Scientist: Which surface of the target does this binder cover?

Colleague: A patch of strands and loops on the B30.2/SPRY domain of human butyrophilin subfamily 2 member A2. All structures and outcomes here are computed, not measured in experiments.

Scientist: The target sequence is: IAQQLQEELRWRRTFLHAADVVLDPDTAHPELFLSEDRRSVRRGPYRQRVPDNPERFDSQPCVLGWESFASGKHYWEVEVENVMVWTVGVCRHSVERKGEVLLIPQNGFWTLEMFGNQYRALSSPERILPLKESLCRVGVFLDYEAGDVSFYNMRDRSHIYTCPRSAFTVPVRPFFRLGSDDSPIFICPALTGA

The starting 75-residue minibinder is: DDYDDLSKEELKEKLKEKFREYYQMKEDGASEDDIKKVKSQIQKILELYFADNKTMPRSQAELNAKQFLERLEKQ

Predicted structure:
Amino acid sequence: IAQQLQEELRWRRTFLHAADVVLDPDTAHPELFLSEDRRSVRRGPYRQRVPDNPERFDSQPCVLGWESFASGKHYWEVEVENVMVWTVGVCRHSVERKGEVLLIPQNGFWTLEMFGNQYRALSSPERILPLKESLCRVGVFLDYEAGDVSFYNMRDRSHIYTCPRSAFTVPVRPFFRLGSDDSPIFICPALTGA
Amino acid sequence: DDYDDLSKEELKEKLKEKFREYYQMKEDGASEDDIKKVKSQIQKILELYFADNKTMPRSQAELNAKQFLERLEKQ
Repeated sequence: IAQQLQEELRWRRTFLHAADVVLDPDTAHPELFLSEDRRSVRRGPYRQRVPDNPERFDSQPCVLGWESFASGKHYWEVEVENVMVWTVGVCRHSVERKGEVLLIPQNGFWTLEMFGNQYRALSSPERILPLKESLCRVGVFLDYEAGDVSFYNMRDRSHIYTCPRSAFTVPVRPFFRLGSDDSPIFICPALTGA
Repeated sequence: DDYDDLSKEELKEKLKEKFREYYQMKEDGASEDDIKKVKSQIQKILELYFADNKTMPRSQAELNAKQFLERLEKQ
């Protein structure tokens, strides 16, 4: 009972750090289709005619959240139900946008991935995470000062994975990659907090 | 072969089944020939899944399936 109350208080505090994450279309790979409210993205059947600006991913089907974080704690939730291949987390604002790059912490990425019907921590080497249930909604928690990026299964608020601790020295941004799946992922509005 | 009649949703479910078979075979130390058969089935399902996108050229669907398998094998 005391543990349950402490977990509830922890989550109430976590929800106070809810970030209103919206997607930045200037970073979106040409195959990614964003909703009008910039809160959902899917990978579509063709490359859109968009400018080849420096901020845009041109090889990997990635897109970033608009706001960059340089301090504090930030929390957001992503609906991933029925999406066959996805990667979510954070990356440095300064990551390479052009060409192929490994999505590992050494290259400025801190993520959780669903690929090949398995959940993975993208480290070097990759680690298969022993999740027994399909994830529907994933909570992402960034503690900038601590250098922690953590992932939670929001069905029961259980902890999935915390990336290796890093000393962040530049701003970080929400990060999303979609495989060749036409199902969208959705970013939950901060107004609900959950 | 038998996958040609499946809807996109059915292809996705069949693909999940084949991934489970593939991983089980790898864990069990199945022969390279048996693993190759399952990989070939996965490739076919992926090609059909990607090609169900009416605007994607067949050659692009085949390339996407090959790239997916290459990544799967690296694990």

Take binder lysine 8 to glutamate, tyrosine 23 to leucine and arginine 71 to lysine. Stronger, weaker or unchanged?

Colleague: Lys8 has no steady partner, while Tyr23 meets target Gly116 and Gln118. Arg71 rests on target Phe115 and forms salt bridges with Glu113 and Glu126. The prediction is weaker, with no reliable pose. Losing the Tyr23 or Arg71 contacts may be responsible.

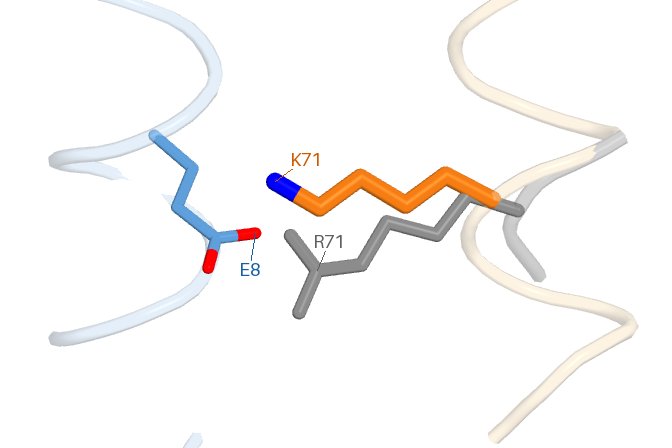
Arginine 71 to lysine near target Glu8, with the old side chain overlaid in gray, the new in orange and the target in blue. The close-ups each come from a single predicted structure, whose polar contacts are dashed; the discussion ignores those that don't recur across predictions.

Scientist: Do lysine 8 to glutamate, aspartate 28 to serine and glutamine 75 to asparagine destabilize the association?

Colleague: Only Gln75 has a steady contact, hydrogen bonding to target Arg120. Predicted stability is about the same, so the start remains the parent sequence, on which edits are made. Asn75 keeps that bond, which may explain the tolerance.

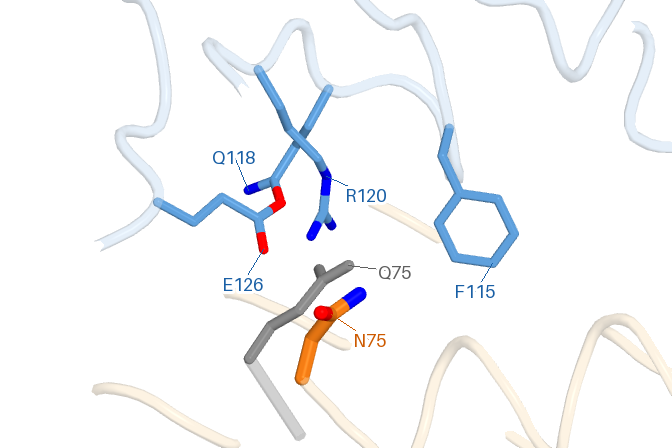
Glutamine 75 to asparagine, with target Phe115, Gln118, Arg120 and Glu126.

Scientist: Is affinity enhanced by asparagine 53 to leucine, methionine 56 to valine and arginine 71 to tyrosine?

Colleague: Asn53 has no steady partner, Met56 grazes target Pro45, and Arg71 pairs with the target glutamates. Predicted affinity is greatly diminished, and the pose is uncertain. Tyrosine cannot form those salt bridges, a plausible cause.

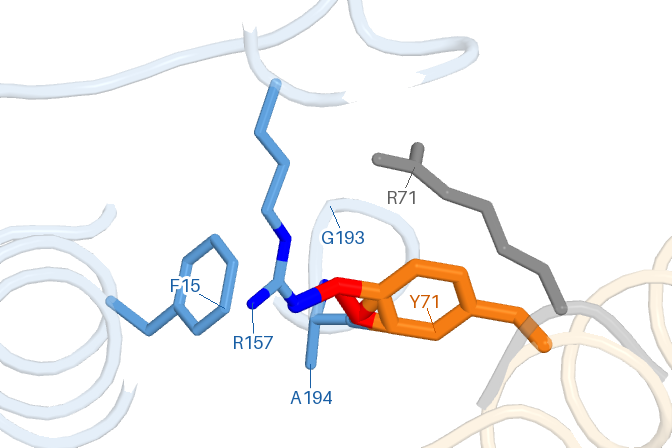
Arginine 71 to tyrosine, overlaid near target Phe15, Arg157, Gly193 and Ala194.

Scientist: How does a variant with leucine 15 to isoleucine, lysine 16 to valine and glutamine 75 to tyrosine compare?

Colleague: The old residues lie against target Met84, Asn117 and Arg120, respectively. In the predictions it probably falls short. Tyr75 gains contacts with target Phe115 and Glu126, but Ile15 only brushes Met84, so leucine's shape may fit better.

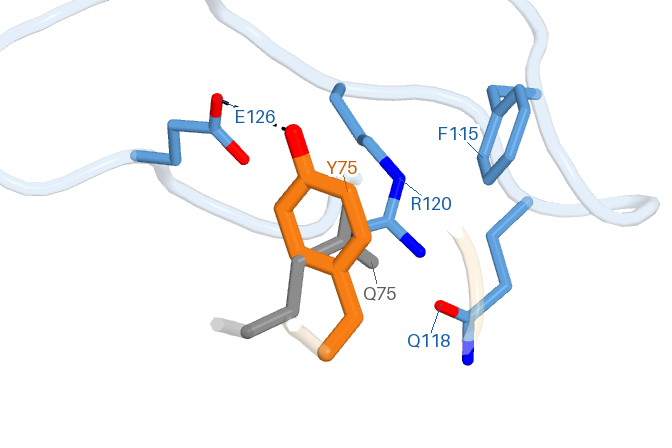
Glutamine 75 to tyrosine, with target Phe115, Gln118, Arg120 and Glu126.

Scientist: What happens with lysine 8 to glutamate, threonine 55 to proline and methionine 56 to leucine?

Colleague: Binder loop residues Thr55 and Met56 both skim target Pro45. Predicted binding decreases sharply, leaving no dependable pose. Glu8 is tolerated in an earlier variant, so the loop edits are likelier causes, perhaps because proline restricts the backbone.

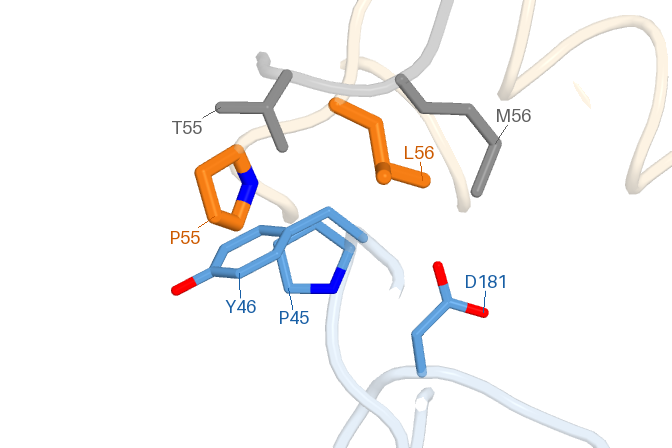
Methionine 56 to leucine and threonine 55 to proline, with target Pro45, Tyr46 and Asp181.

Scientist: Sort lysine 37 to arginine, lysine 54 to methionine and glutamine 67 to glutamate: stronger, weaker or unchanged?

Colleague: None of the old residues steadily touches the target. The variant is predicted stronger and becomes the parent sequence. Met54, on the second helix, now lies against target Ser180 and Asp181. Its flexible, nonpolar chain may fit that loop well, though the other edits could contribute without contact.

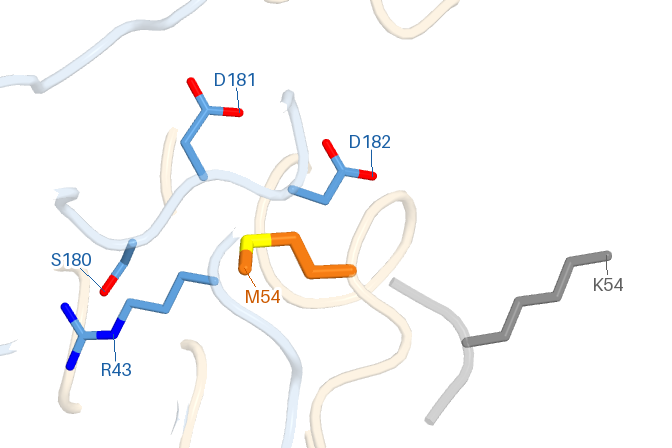
Lysine 54 to methionine, overlaid near target Arg43, Ser180, Asp181 and Asp182.

Scientist: Do glutamate 9 to lysine, tyrosine 23 to histidine and serine 59 to glycine make the complex less stable?

Colleague: Only Tyr23 is engaged, bonding to the target's Gly116 backbone and touching Gln118. Modelled stability is about the same, and the edits are not kept. His23 retains the bond and adds one to Gln118, but binder Tyr49 loses its bond to target Asp181, so gains and losses may cancel.

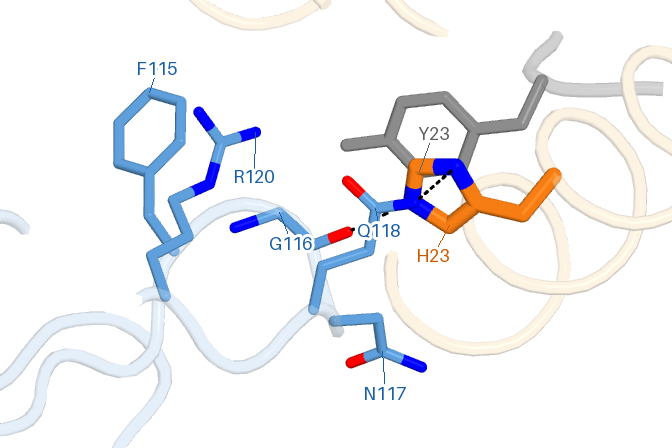
Tyrosine 23 to histidine, with target Gly116, Asn117 and Gln118.

Scientist: Does affinity rise with aspartate 1 to serine, tyrosine 23 to histidine, phenylalanine 50 to tyrosine and glutamate 70 to lysine?

Colleague: Besides Tyr23, only Phe50 has a partner, target Ser180. Predicted affinity is slightly enhanced, and all four edits carry forward. Tyr50 keeps that contact, and His23 again bonds to target Gly116 and Gln118. Its ring nitrogens may suit this polar spot, but its contribution is not isolated.

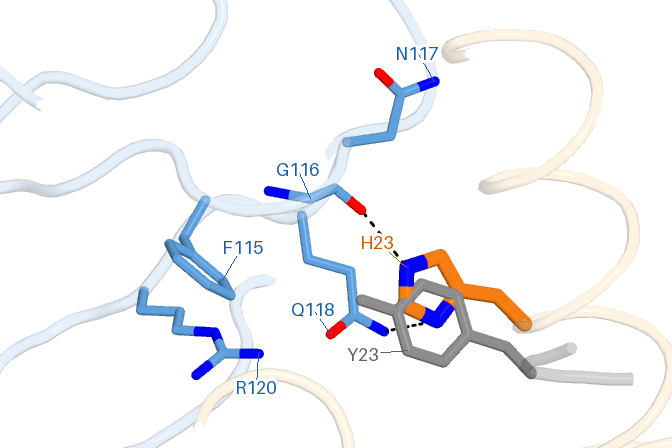
Tyrosine 23 to histidine, beside target Phe115, Gly116, Asn117 and Gln118.

Scientist: How do methionine 54 to tyrosine, arginine 71 to tyrosine and glutamine 75 to tyrosine fare against the parent sequence?

Colleague: Met54 covers target Ser180 through Asp182, Arg71 holds its salt bridges, and Gln75 touches target Arg120 and Ile128. The variant falls far short in predicted affinity and cannot be placed confidently. Lost charge pairing and added bulk are both possible reasons.

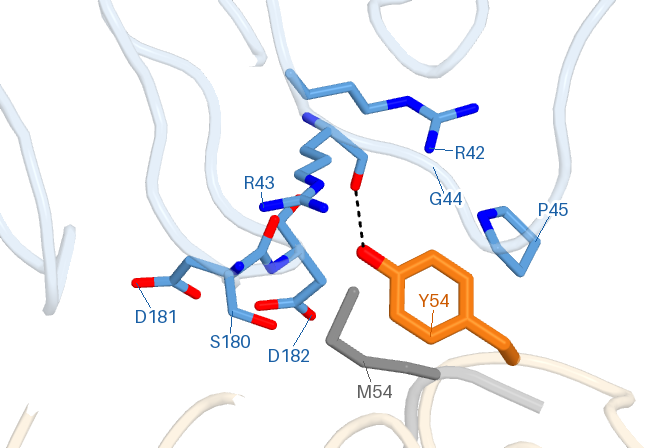
Methionine 54 to tyrosine, with target Arg42 through Pro45 and Ser180 through Asp182.

Scientist: What do leucine 48 to valine, alanine 51 to methionine and threonine 55 to glycine do to binding?

Colleague: Of these, only Thr55 reaches the target, grazing Pro45. Predicted binding increases greatly, making this the parent sequence. None of the new residues has a steady contact. However, binder Met54 gains target Gly44, and binder Met56 settles against target Pro45. Glycine's flexibility or altered helix packing may seat these neighbours better.

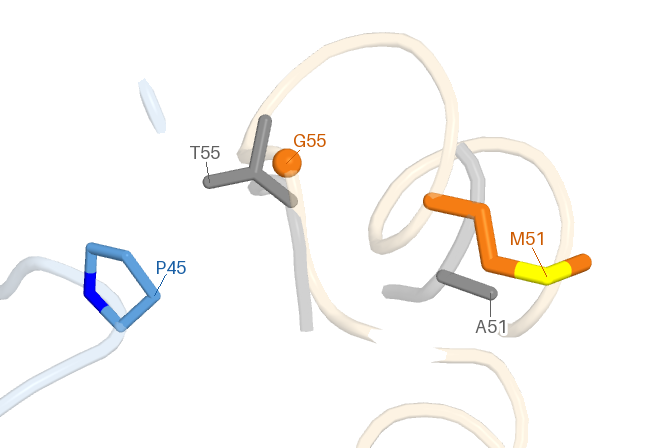
Threonine 55 to glycine and alanine 51 to methionine, with target Pro45.

Scientist: Is a variant with lysine 12 to leucine, methionine 54 to isoleucine and arginine 71 to tyrosine stronger, weaker or unchanged?

Colleague: Lys12 bonds to target Asn82 and Ser183 and pairs with Asp181. Met54 spans two target loops, and Arg71 pairs with target Glu113. The prediction is far weaker, without a trustworthy pose. Removing salt bridges from both the first and third helices could explain that.

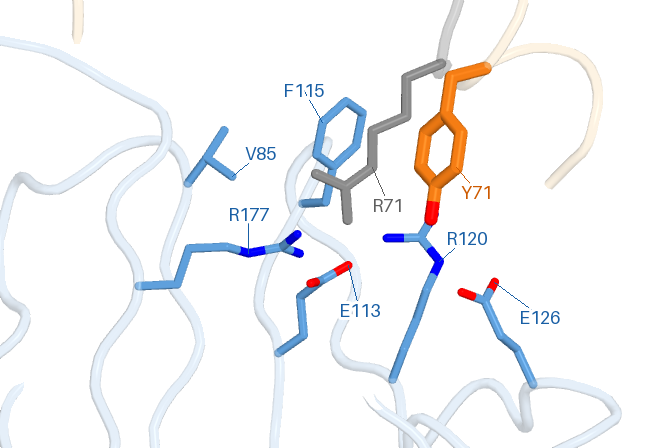
Arginine 71 to tyrosine, with target Glu113, Phe115, Glu126 and Arg177.

Scientist: Is association less stable with histidine 23 to asparagine, methionine 54 to asparagine and leucine 72 to isoleucine?

Colleague: His23 meets target Gly116 and Gln118, Met54 spans its two loops, and Leu72 touches target Phe115. The complex is predicted to be much less stable. Asn23 and Ile72 preserve their contacts, whereas Asn54 retains only target Asp181. Its new backbone hydrogen bond there seems a poor substitute for methionine's broad packing.

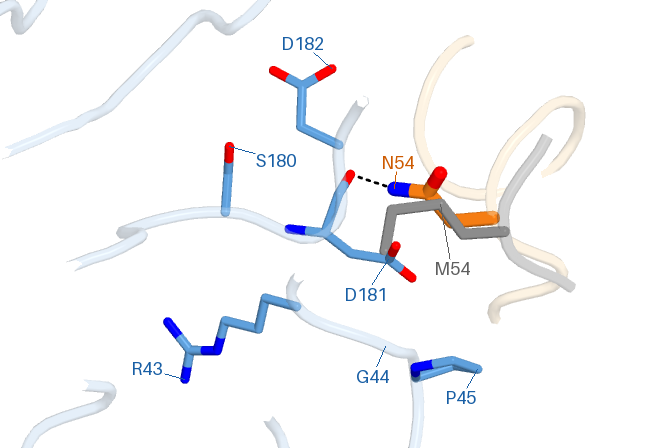
Methionine 54 to asparagine, with target Gly44, Ser180, Asp181 and Asp182.

Scientist: Do serine 1 to aspartate, serine 7 to aspartate, proline 57 to arginine and glutamate 67 to glutamine enhance affinity?

Colleague: None of the old residues has a steady target partner. Computed affinity is greatly diminished. The replacements have none either, so direct contacts do not explain it. Binder Met54 and Met56 lose target Gly44 and Pro45, perhaps because removing proline reshapes the binder loop.

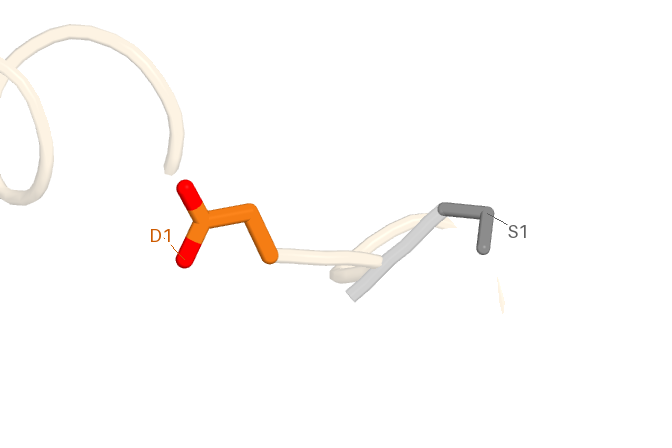
Serine 1 to aspartate, overlaid, with no target residue near enough to draw.

Scientist: How does a variant with lysine 8 to asparagine, methionine 54 to histidine, phenylalanine 68 to glutamate and glutamine 75 to tryptophan compare?

Colleague: In the parent sequence, Lys8 pairs with target Asp182, Met54 bridges the loops, Phe68 covers target Val85 and Phe115, and Gln75 bonds to target Arg120. Predicted affinity falls far short. The binder adopts a different pose, with Trp75 on target Val85 and Phe115, Glu68 paired with target Arg43, and His54 bonded to target Asp181. Putting a charge in place of Phe68 may disrupt the original nonpolar fit.

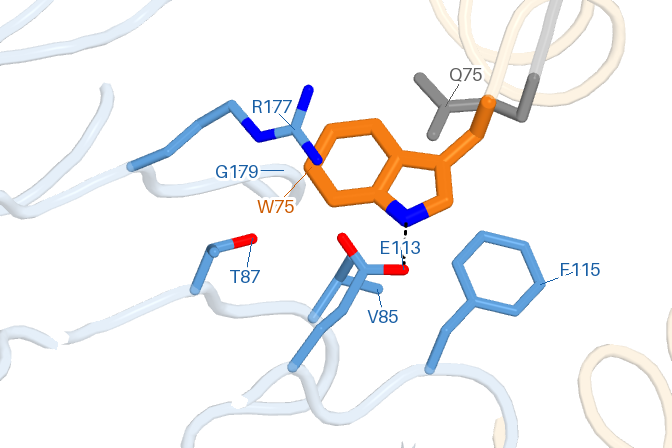
Glutamine 75 to tryptophan, overlaid near target Val85, Glu113, Phe115 and Arg177.

Scientist: Which design comes out best overall?

Colleague: The one carrying Ser1, His23, Arg37, Val48, Tyr50, Met51, Met54, Gly55, Glu67 and Lys70. It is predicted to bind far better than the start, with a confidently modelled interface.

Its sequence is: SDYDDLSKEELKEKLKEKFREYHQMKEDGASEDDIKRVKSQIQKILEVYYMDNMGMPRSQAELNAKEFLKRLEKQ

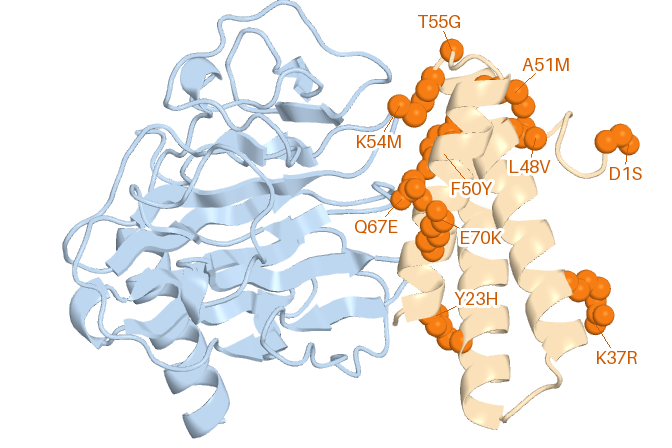
The final complex, with the target pale blue, the binder pale orange and changed side chains as orange spheres.

Scientist: What does this target want from a binder?

Colleague: The predictions favor nonpolar cover: binder Leu15 and Tyr49 on target Met84, binder Phe19 on target Gly116 and Asn117, and binder Phe68 and Leu72 on target Phe115. Flexible methionines at binder positions 54 and 56 suit the target loops around Gly44, Pro45 and Asp181.

They also favor positive side chains at binder positions 8, 12 and 71, facing target Asp182, Asp181 and Glu113. Binder positions 23 and 75 suit hydrogen bonding groups, directed at target Gly116 and Arg120.

Because the edits come in groups, individual roles remain inferences. Still, the predictions favor keeping Gly55 and Pro57 in the binder loop, and they argue against replacing Arg71 or Met54, charging position 68 or putting proline at 55.